Side-chain swaps in a minibinder against a Mesonia STAS/SEC14 protein

The target is a STAS/SEC14 domain-containing protein from Mesonia, and the sequence used here may cover just one domain of it.

Target sequence: MPRTSPIIVISNEISTVEIYESYAISTITEGLALDHEHIDWFSDLFDKYYPNTKFGYIANRVNAYSINPLTYYRTAQYKNLSAFAIVCKSQRQKDMAFYEKRFYNKPFNVFMEIENAINWVEETI

Starting binder, a 90-residue minibinder: MSKYEKIAKKVADKLINAKDKDKAYEEIKKEMIEFLKKNGIKTLEEYFPILQLFWNFLKDSGKLTHEQINFYSGELLYDIMKYLEELQKQ

Co-folded model of the target and the binder:
């Protein structure tokens, strides 16, 4: 069985991001108030690792954090981002995450398990 | 305080202090739409600074859970987006 490993793992005060060939998995820091400067950081990161290739983004929502809803608008418009997946730890979180789909006009889905999100992203990009 | 700051703070405080936040939210939505009409605000771009202030007041209050902040700020973005889209069709 081939073993999947990330190309690189980047961890700071914003997130721990695992970069793979065609998708990234992000775990936002507990208690962060996610705002425009954090989206700027993600944009620079993805420009570095996915400059000319379609990729998927997987939000692994194991931590609680606040989201400025204006950032959904910026995420939906990011170049080369072709699939957006959210992994939730409860049905309540999944139901709430579903509201975000309305801001995104590209493939968007919500899962309870990370493996299902990875499979979906790989099939969709 | 600017009129944008005044309306954002007014509606944020109403939500923060309400016992029935779902009922307060419906009142806030109506107040925001009335403000937008009165001030000739017709585009999402014009609305975004007001929503930014609303979100800031909610998160800085220290009185709401992350779930409450995310839910009500997301609803106020979505509901106003729908209102403004209907205006563009007119």

The site on the target comprised loop residues G31 to D35 and A64 to N68, together with helical residues H36, P69, L70, Y72, Y73, R92, M96, Y99, R102 and F103. The binder met it with helices 3 and 4. All structures and outcomes here were computed, and none was measured. Each variant was built on the best design so far, the incumbent, and compared with it.

The first variant, L51F in helix 3, was predicted to bind better and became the incumbent. Leucine had lain against the target's L70, whereas phenylalanine covered both P69 and L70, probably because a broad ring suits this nonpolar patch. Nearby, binder Q52 gained a hydrogen bond to target D35, and binder L77 and M81 reached target L70 and Y73, although binder W55 lost touch with target S66 and P69.

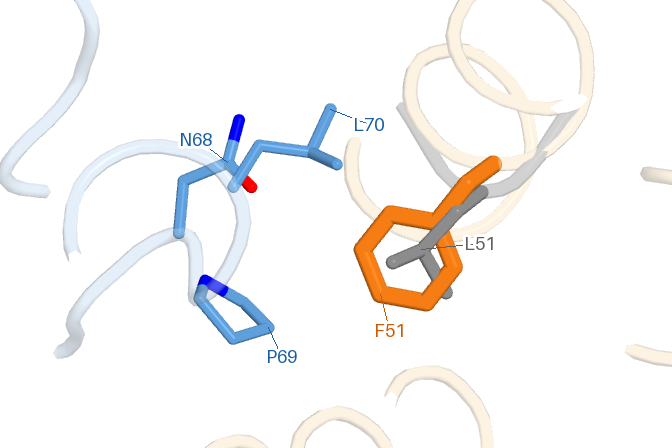
L51F beside target N68, P69 and L70, with the old side chain in gray, the new one in orange and the target's residues in blue. Throughout, dashed lines are the polar contacts of just the one model drawn; some don't hold up in repeat predictions, and the text doesn't count them.

With H66L+I69T in helix 4, predicted affinity fell, and the pair was dropped. Histidine had hydrogen-bonded to both the side chain and backbone of target S66 while resting against G31, A64 and Y65. Leucine, which has no polar group to offer, kept only A64 and Y65. Binder I69 had merely grazed target S66, and threonine made no lasting contact. The lost hydrogen bonds were the likelier cause, though the swaps were not separated.

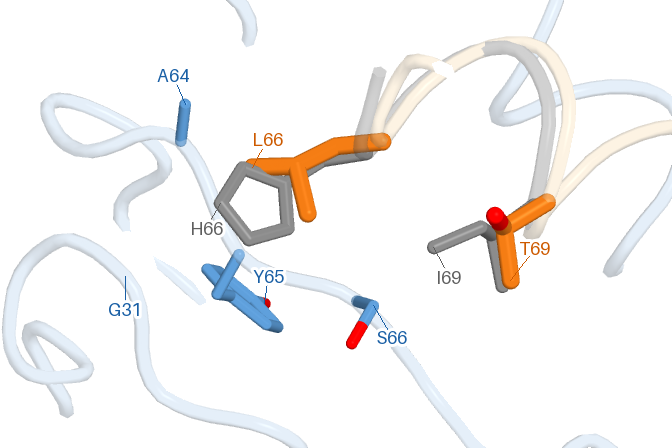
H66L+I69T near target G31, A64, Y65 and S66.

F51L+Y78F scored below the incumbent and was set aside. Leucine at binder position 51 withdrew from target P69, and the links from binder Q52 to target D35 and from binder L77 to target L70 disappeared, while binder W55 regained its earlier contacts. In helix 4, phenylalanine lay against target R102 and F103 just as tyrosine had. The contacts thus pointed to position 51, without clearing the loss of the tyrosine hydroxyl.

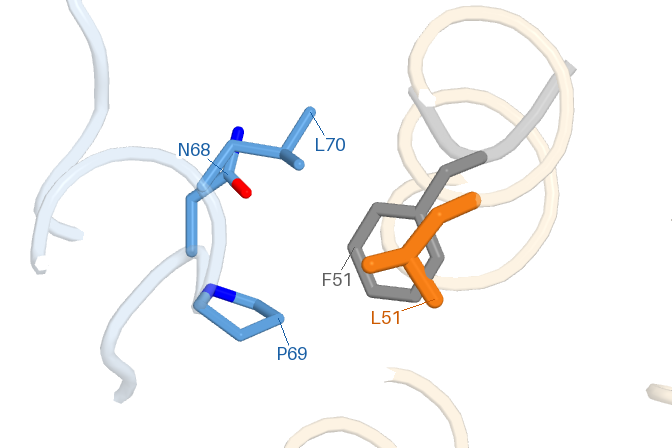
F51L with target N68, P69 and L70.

For F71A+G74V in helix 4, predicted binding was stronger, and both swaps were carried forward. Phenylalanine had rested on target M96 and Y99, whereas alanine only brushed M96. Valine replaced glycine's backbone hydrogen bond to target R102 with nonpolar contacts to P69, Y72 and M96. The gain came despite the loss of binder E75's salt bridge to R102 and binder Q52's bond to D35. Either removing the ring or adding the valine could have been responsible.

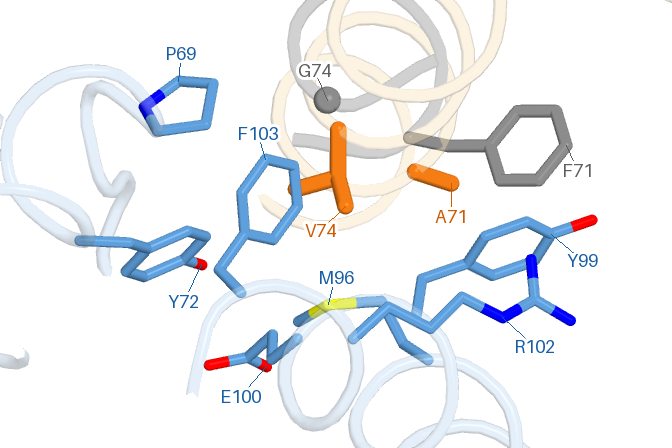
F71A+G74V among target P69, Y72, M96, Y99, E100, R102 and F103.

W55Y+Y78M was predicted to bind far worse and was discarded. In helix 3, tryptophan had spanned target A33, D35, I67 and N68 and hydrogen-bonded to the backbone of I67. Tyrosine bonded to the backbone of N68 instead and touched P69, but lost A33 and D35. Methionine at binder position 78 still met target R102 and F103. The smaller ring at 55 may have failed to bridge the two target loops, though losing the ring at 78 could also have mattered.

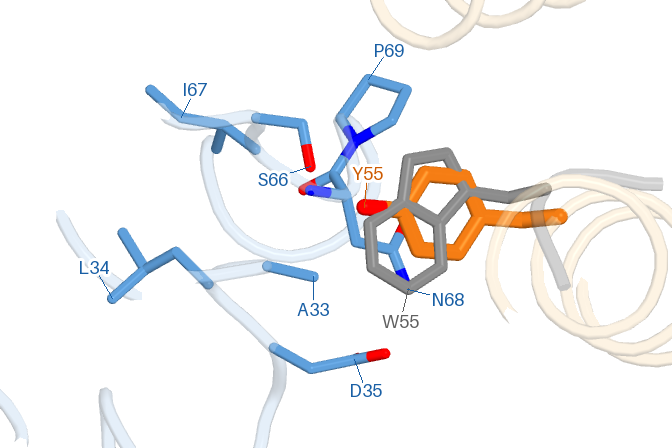
W55Y with target A33, L34, D35 and S66 to P69.

M81Q in helix 4 raised predicted affinity and joined the incumbent. Methionine had made only glancing contact with target Y73 and F103. Glutamine settled against Y73 and hydrogen-bonded to it, and binder Q52 recovered its bond to target D35. An amide plausibly suits this spot because it can both lie against a tyrosine ring and pair with its hydroxyl.

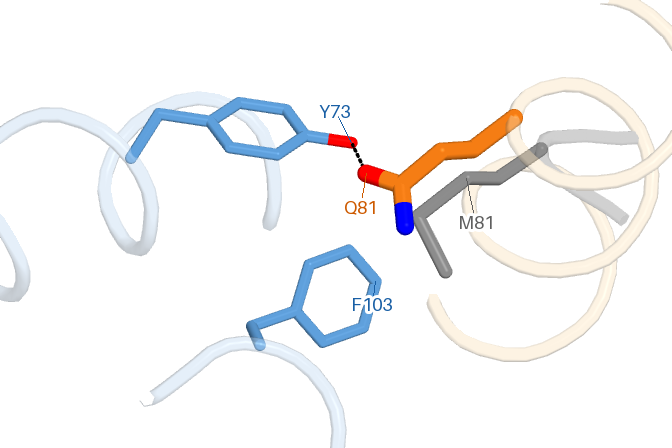
M81Q next to target Y73 and F103.

L44Q+N56L, both in helix 3, scored far below the incumbent and was not kept. Leucine at 44 had made a nonpolar contact with target Y73. Glutamine formed a hydrogen bond there instead, and binder Q81 stopped lying against that ring. Position 56 only skimmed target D35 with either residue, but binder Q52's bond to D35 was lost. A second amide may have disturbed the fit around Y73, or leucine may have been a poor neighbour for the charged D35.

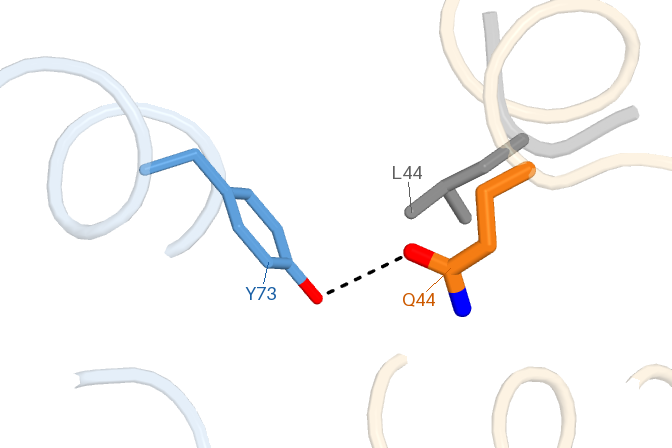
L44Q beside target Y73.

After Q52F in helix 3, predicted affinity fell steeply, so glutamine stayed. Its amide had hydrogen-bonded to target D35, H36 and N68, with the side chain also resting on L70. Phenylalanine could make none of those bonds and hardly reached the surface. Binder H66 also lost its bond to the side chain of target S66. New contacts from binder W55 to target P69 and binder E75 to target Y99 apparently could not make up for the missing polar network.

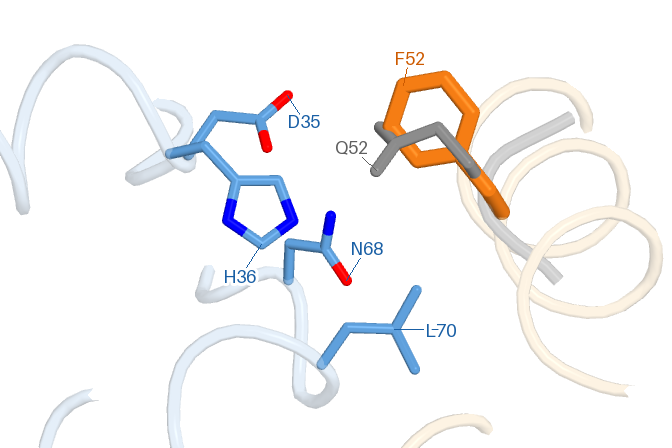
Q52F with target D35, H36, N68 and L70.

F51L on its own made predicted binding much weaker, and phenylalanine was retained. This time leucine touched both target P69 and L70, as the ring had, but its neighbours suffered. Binder Q52 lost target D35, L77 lost target L70, and Q81 no longer lay against target Y73. The ring therefore seemed to support the fit of surrounding side chains as well as making its own contacts.

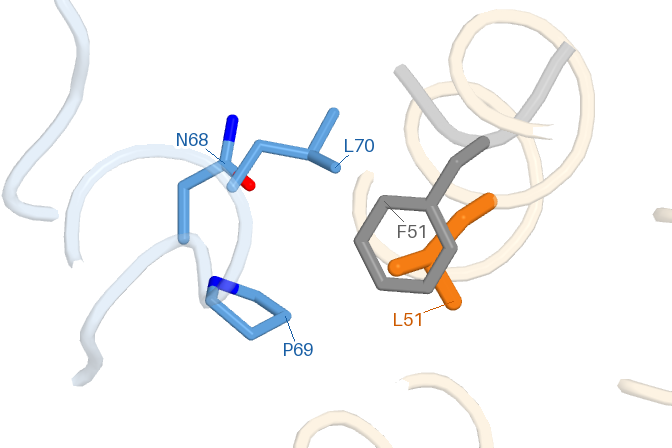
F51L alongside target N68, P69 and L70.

F48K in helix 3 left predicted affinity about level, and the incumbent stood. Lysine lay against target L70 and Y73 as phenylalanine had, presumably using the hydrocarbon stretch of its side chain in place of the ring.

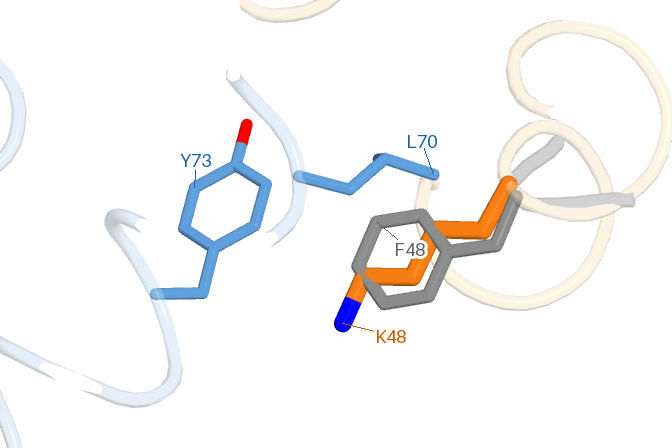
F48K with target L70 and Y73.

A71V in helix 4 scored about the same as the incumbent and was not adopted. Like alanine, valine only brushed target M96, so its two extra methyl groups found little to engage.

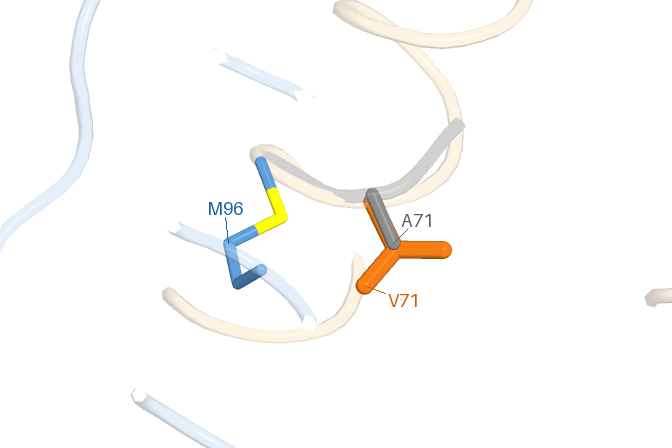
A71V near target M96.

With K59L+Y78E, predicted binding was far weaker, and the pair was rejected. Leucine in helix 3 kept lysine's contact with target A33. Glutamate at 78 still met target R102 and F103 and even added a salt bridge to R102, while binder Q52 lost its bond to target D35. A charged group beside F103 may have been a poor trade for an aromatic ring, but removing the lysine's charge could also have contributed.

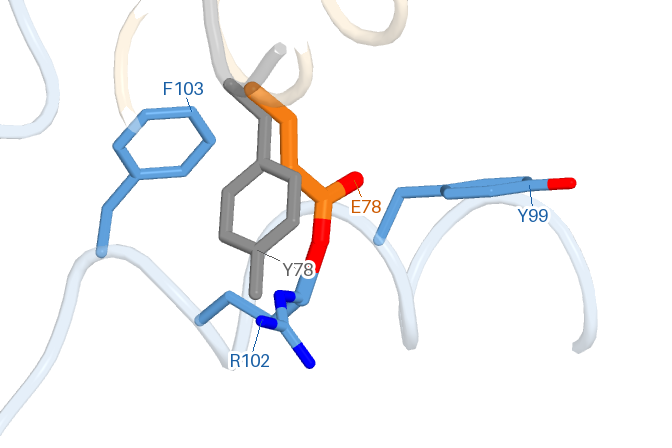
Y78E with target Y99, R102 and F103.

Q52T was predicted to bind worse and went no further. Threonine lost all of glutamine's hydrogen bonds to target D35, H36 and N68 and only grazed L70. It is polar but short, so together with Q52F this suggested that the position needs reach as well as hydrogen-bonding groups.

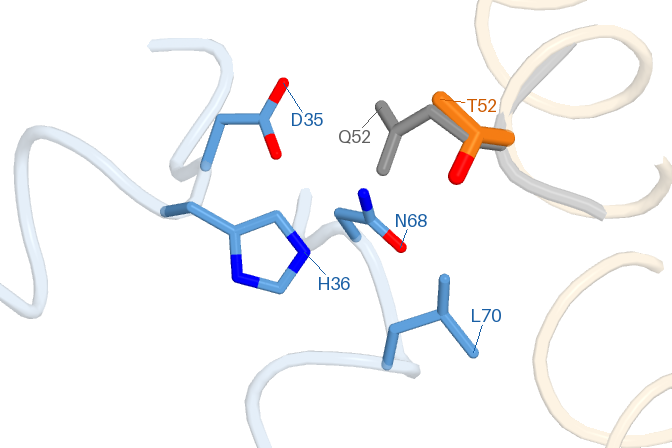
Q52T beside target D35, H36, N68 and L70.

F48Q+I50T in helix 3 brought no clear change in predicted binding, and the incumbent remained. Glutamine kept the contact with target L70 but gave up Y73, at little apparent cost. Binder position 50 had no lasting contact with the target as either isoleucine or threonine.

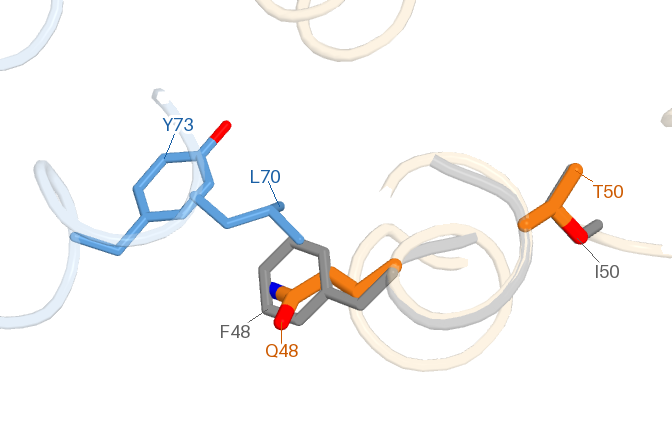
F48Q+I50T near target L70 and Y73.

I69Y in helix 4 lowered predicted affinity sharply and was dropped. Isoleucine and tyrosine alike only skimmed target S66, so the contacts did not explain the result.

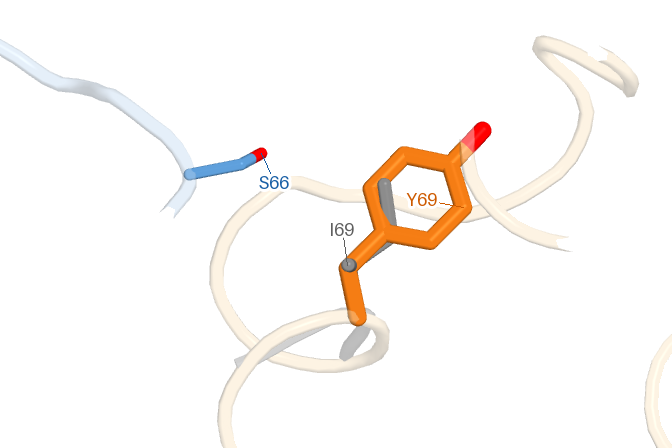
I69Y near target S66.

F48R scored roughly level with the incumbent and was not taken up. Arginine stayed against target L70 and lost Y73, much as glutamine had. With lysine also tolerated, the ring at binder position 48 appeared dispensable.

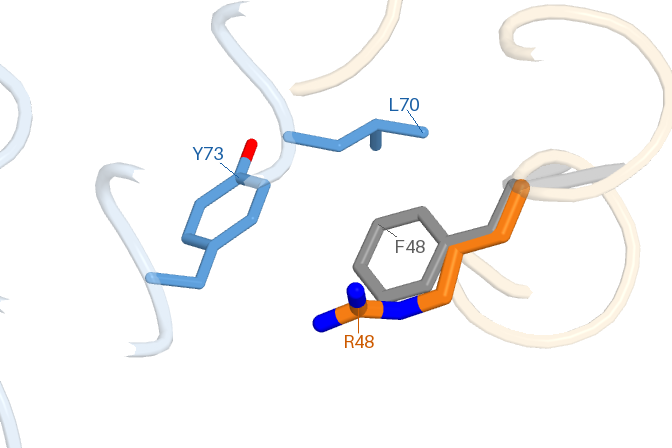
F48R with target L70 and Y73.

V74G left predicted affinity essentially unchanged, and valine stayed. Valine had been nestled among target P69, Y72, M96, Y99 and F103, whereas glycine only brushed P69, R102 and F103. That so much contact could go without a clear cost hinted that the earlier gain from F71A+G74V owed more to removing F71, although that swap was never tried alone.

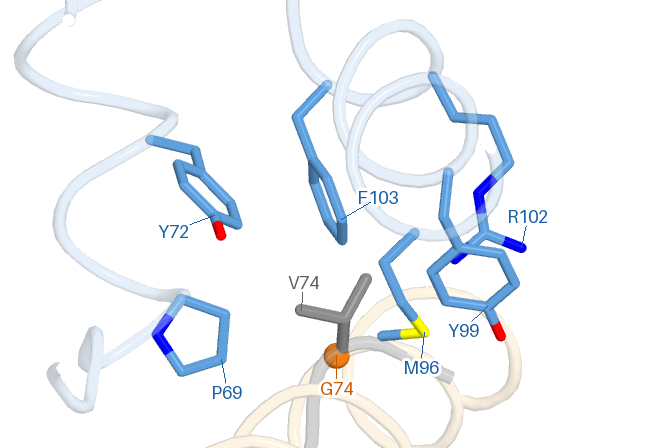
V74G among target P69, Y72, M96, Y99, R102 and F103.

The best design overall carried L51F+F71A+G74V+M81Q. It was predicted to bind far better than the starting binder, and its interface was modelled with confidence.

Final binder sequence: MSKYEKIAKKVADKLINAKDKDKAYEEIKKEMIEFLKKNGIKTLEEYFPIFQLFWNFLKDSGKLTHEQINAYSVELLYDIQKYLEELQKQ

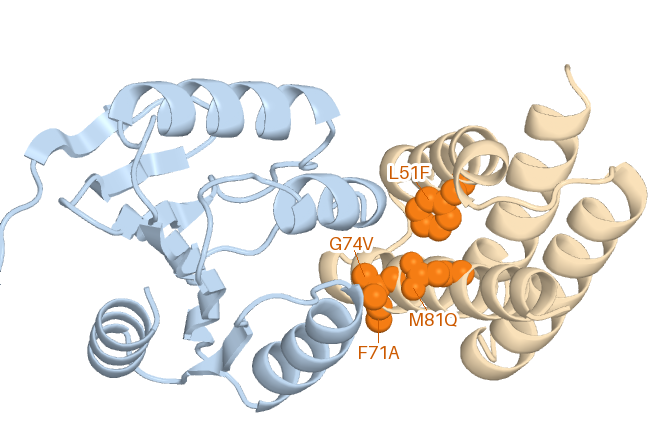
The whole final complex, with the target in pale blue, the binder in pale orange and the side chains that differ from the start as orange spheres.

Against this target, the predictions favor a nonpolar centre flanked by well-placed hydrogen bonds. The clearest preferences were for phenylalanine at binder position 51 over target P69 and L70, glutamine at 52 reaching target D35, H36 and N68, and glutamine at 81 against target Y73. Evidence from paired swaps also supports keeping tryptophan at 55 across the two loops, histidine at 66 beside target S66, leucine at 44 against Y73, and tyrosine at 78 against R102 and F103. Binder E67, N70 and L77 supplied a salt bridge to target R92, hydrogen bonds to the loop backbone and nonpolar contact, respectively, but were never varied.

The predictions leave more freedom at binder position 48, which accepted long polar or positively charged side chains, and at 71 and 74, where small residues sufficed. They disfavor shrinking F51 to leucine, replacing Q52 with a short or nonpolar residue, and putting tyrosine at 69. A new hydrogen bond or salt bridge did not by itself secure stronger predicted binding, so each is best judged alongside what the swap removes and how its neighbours respond.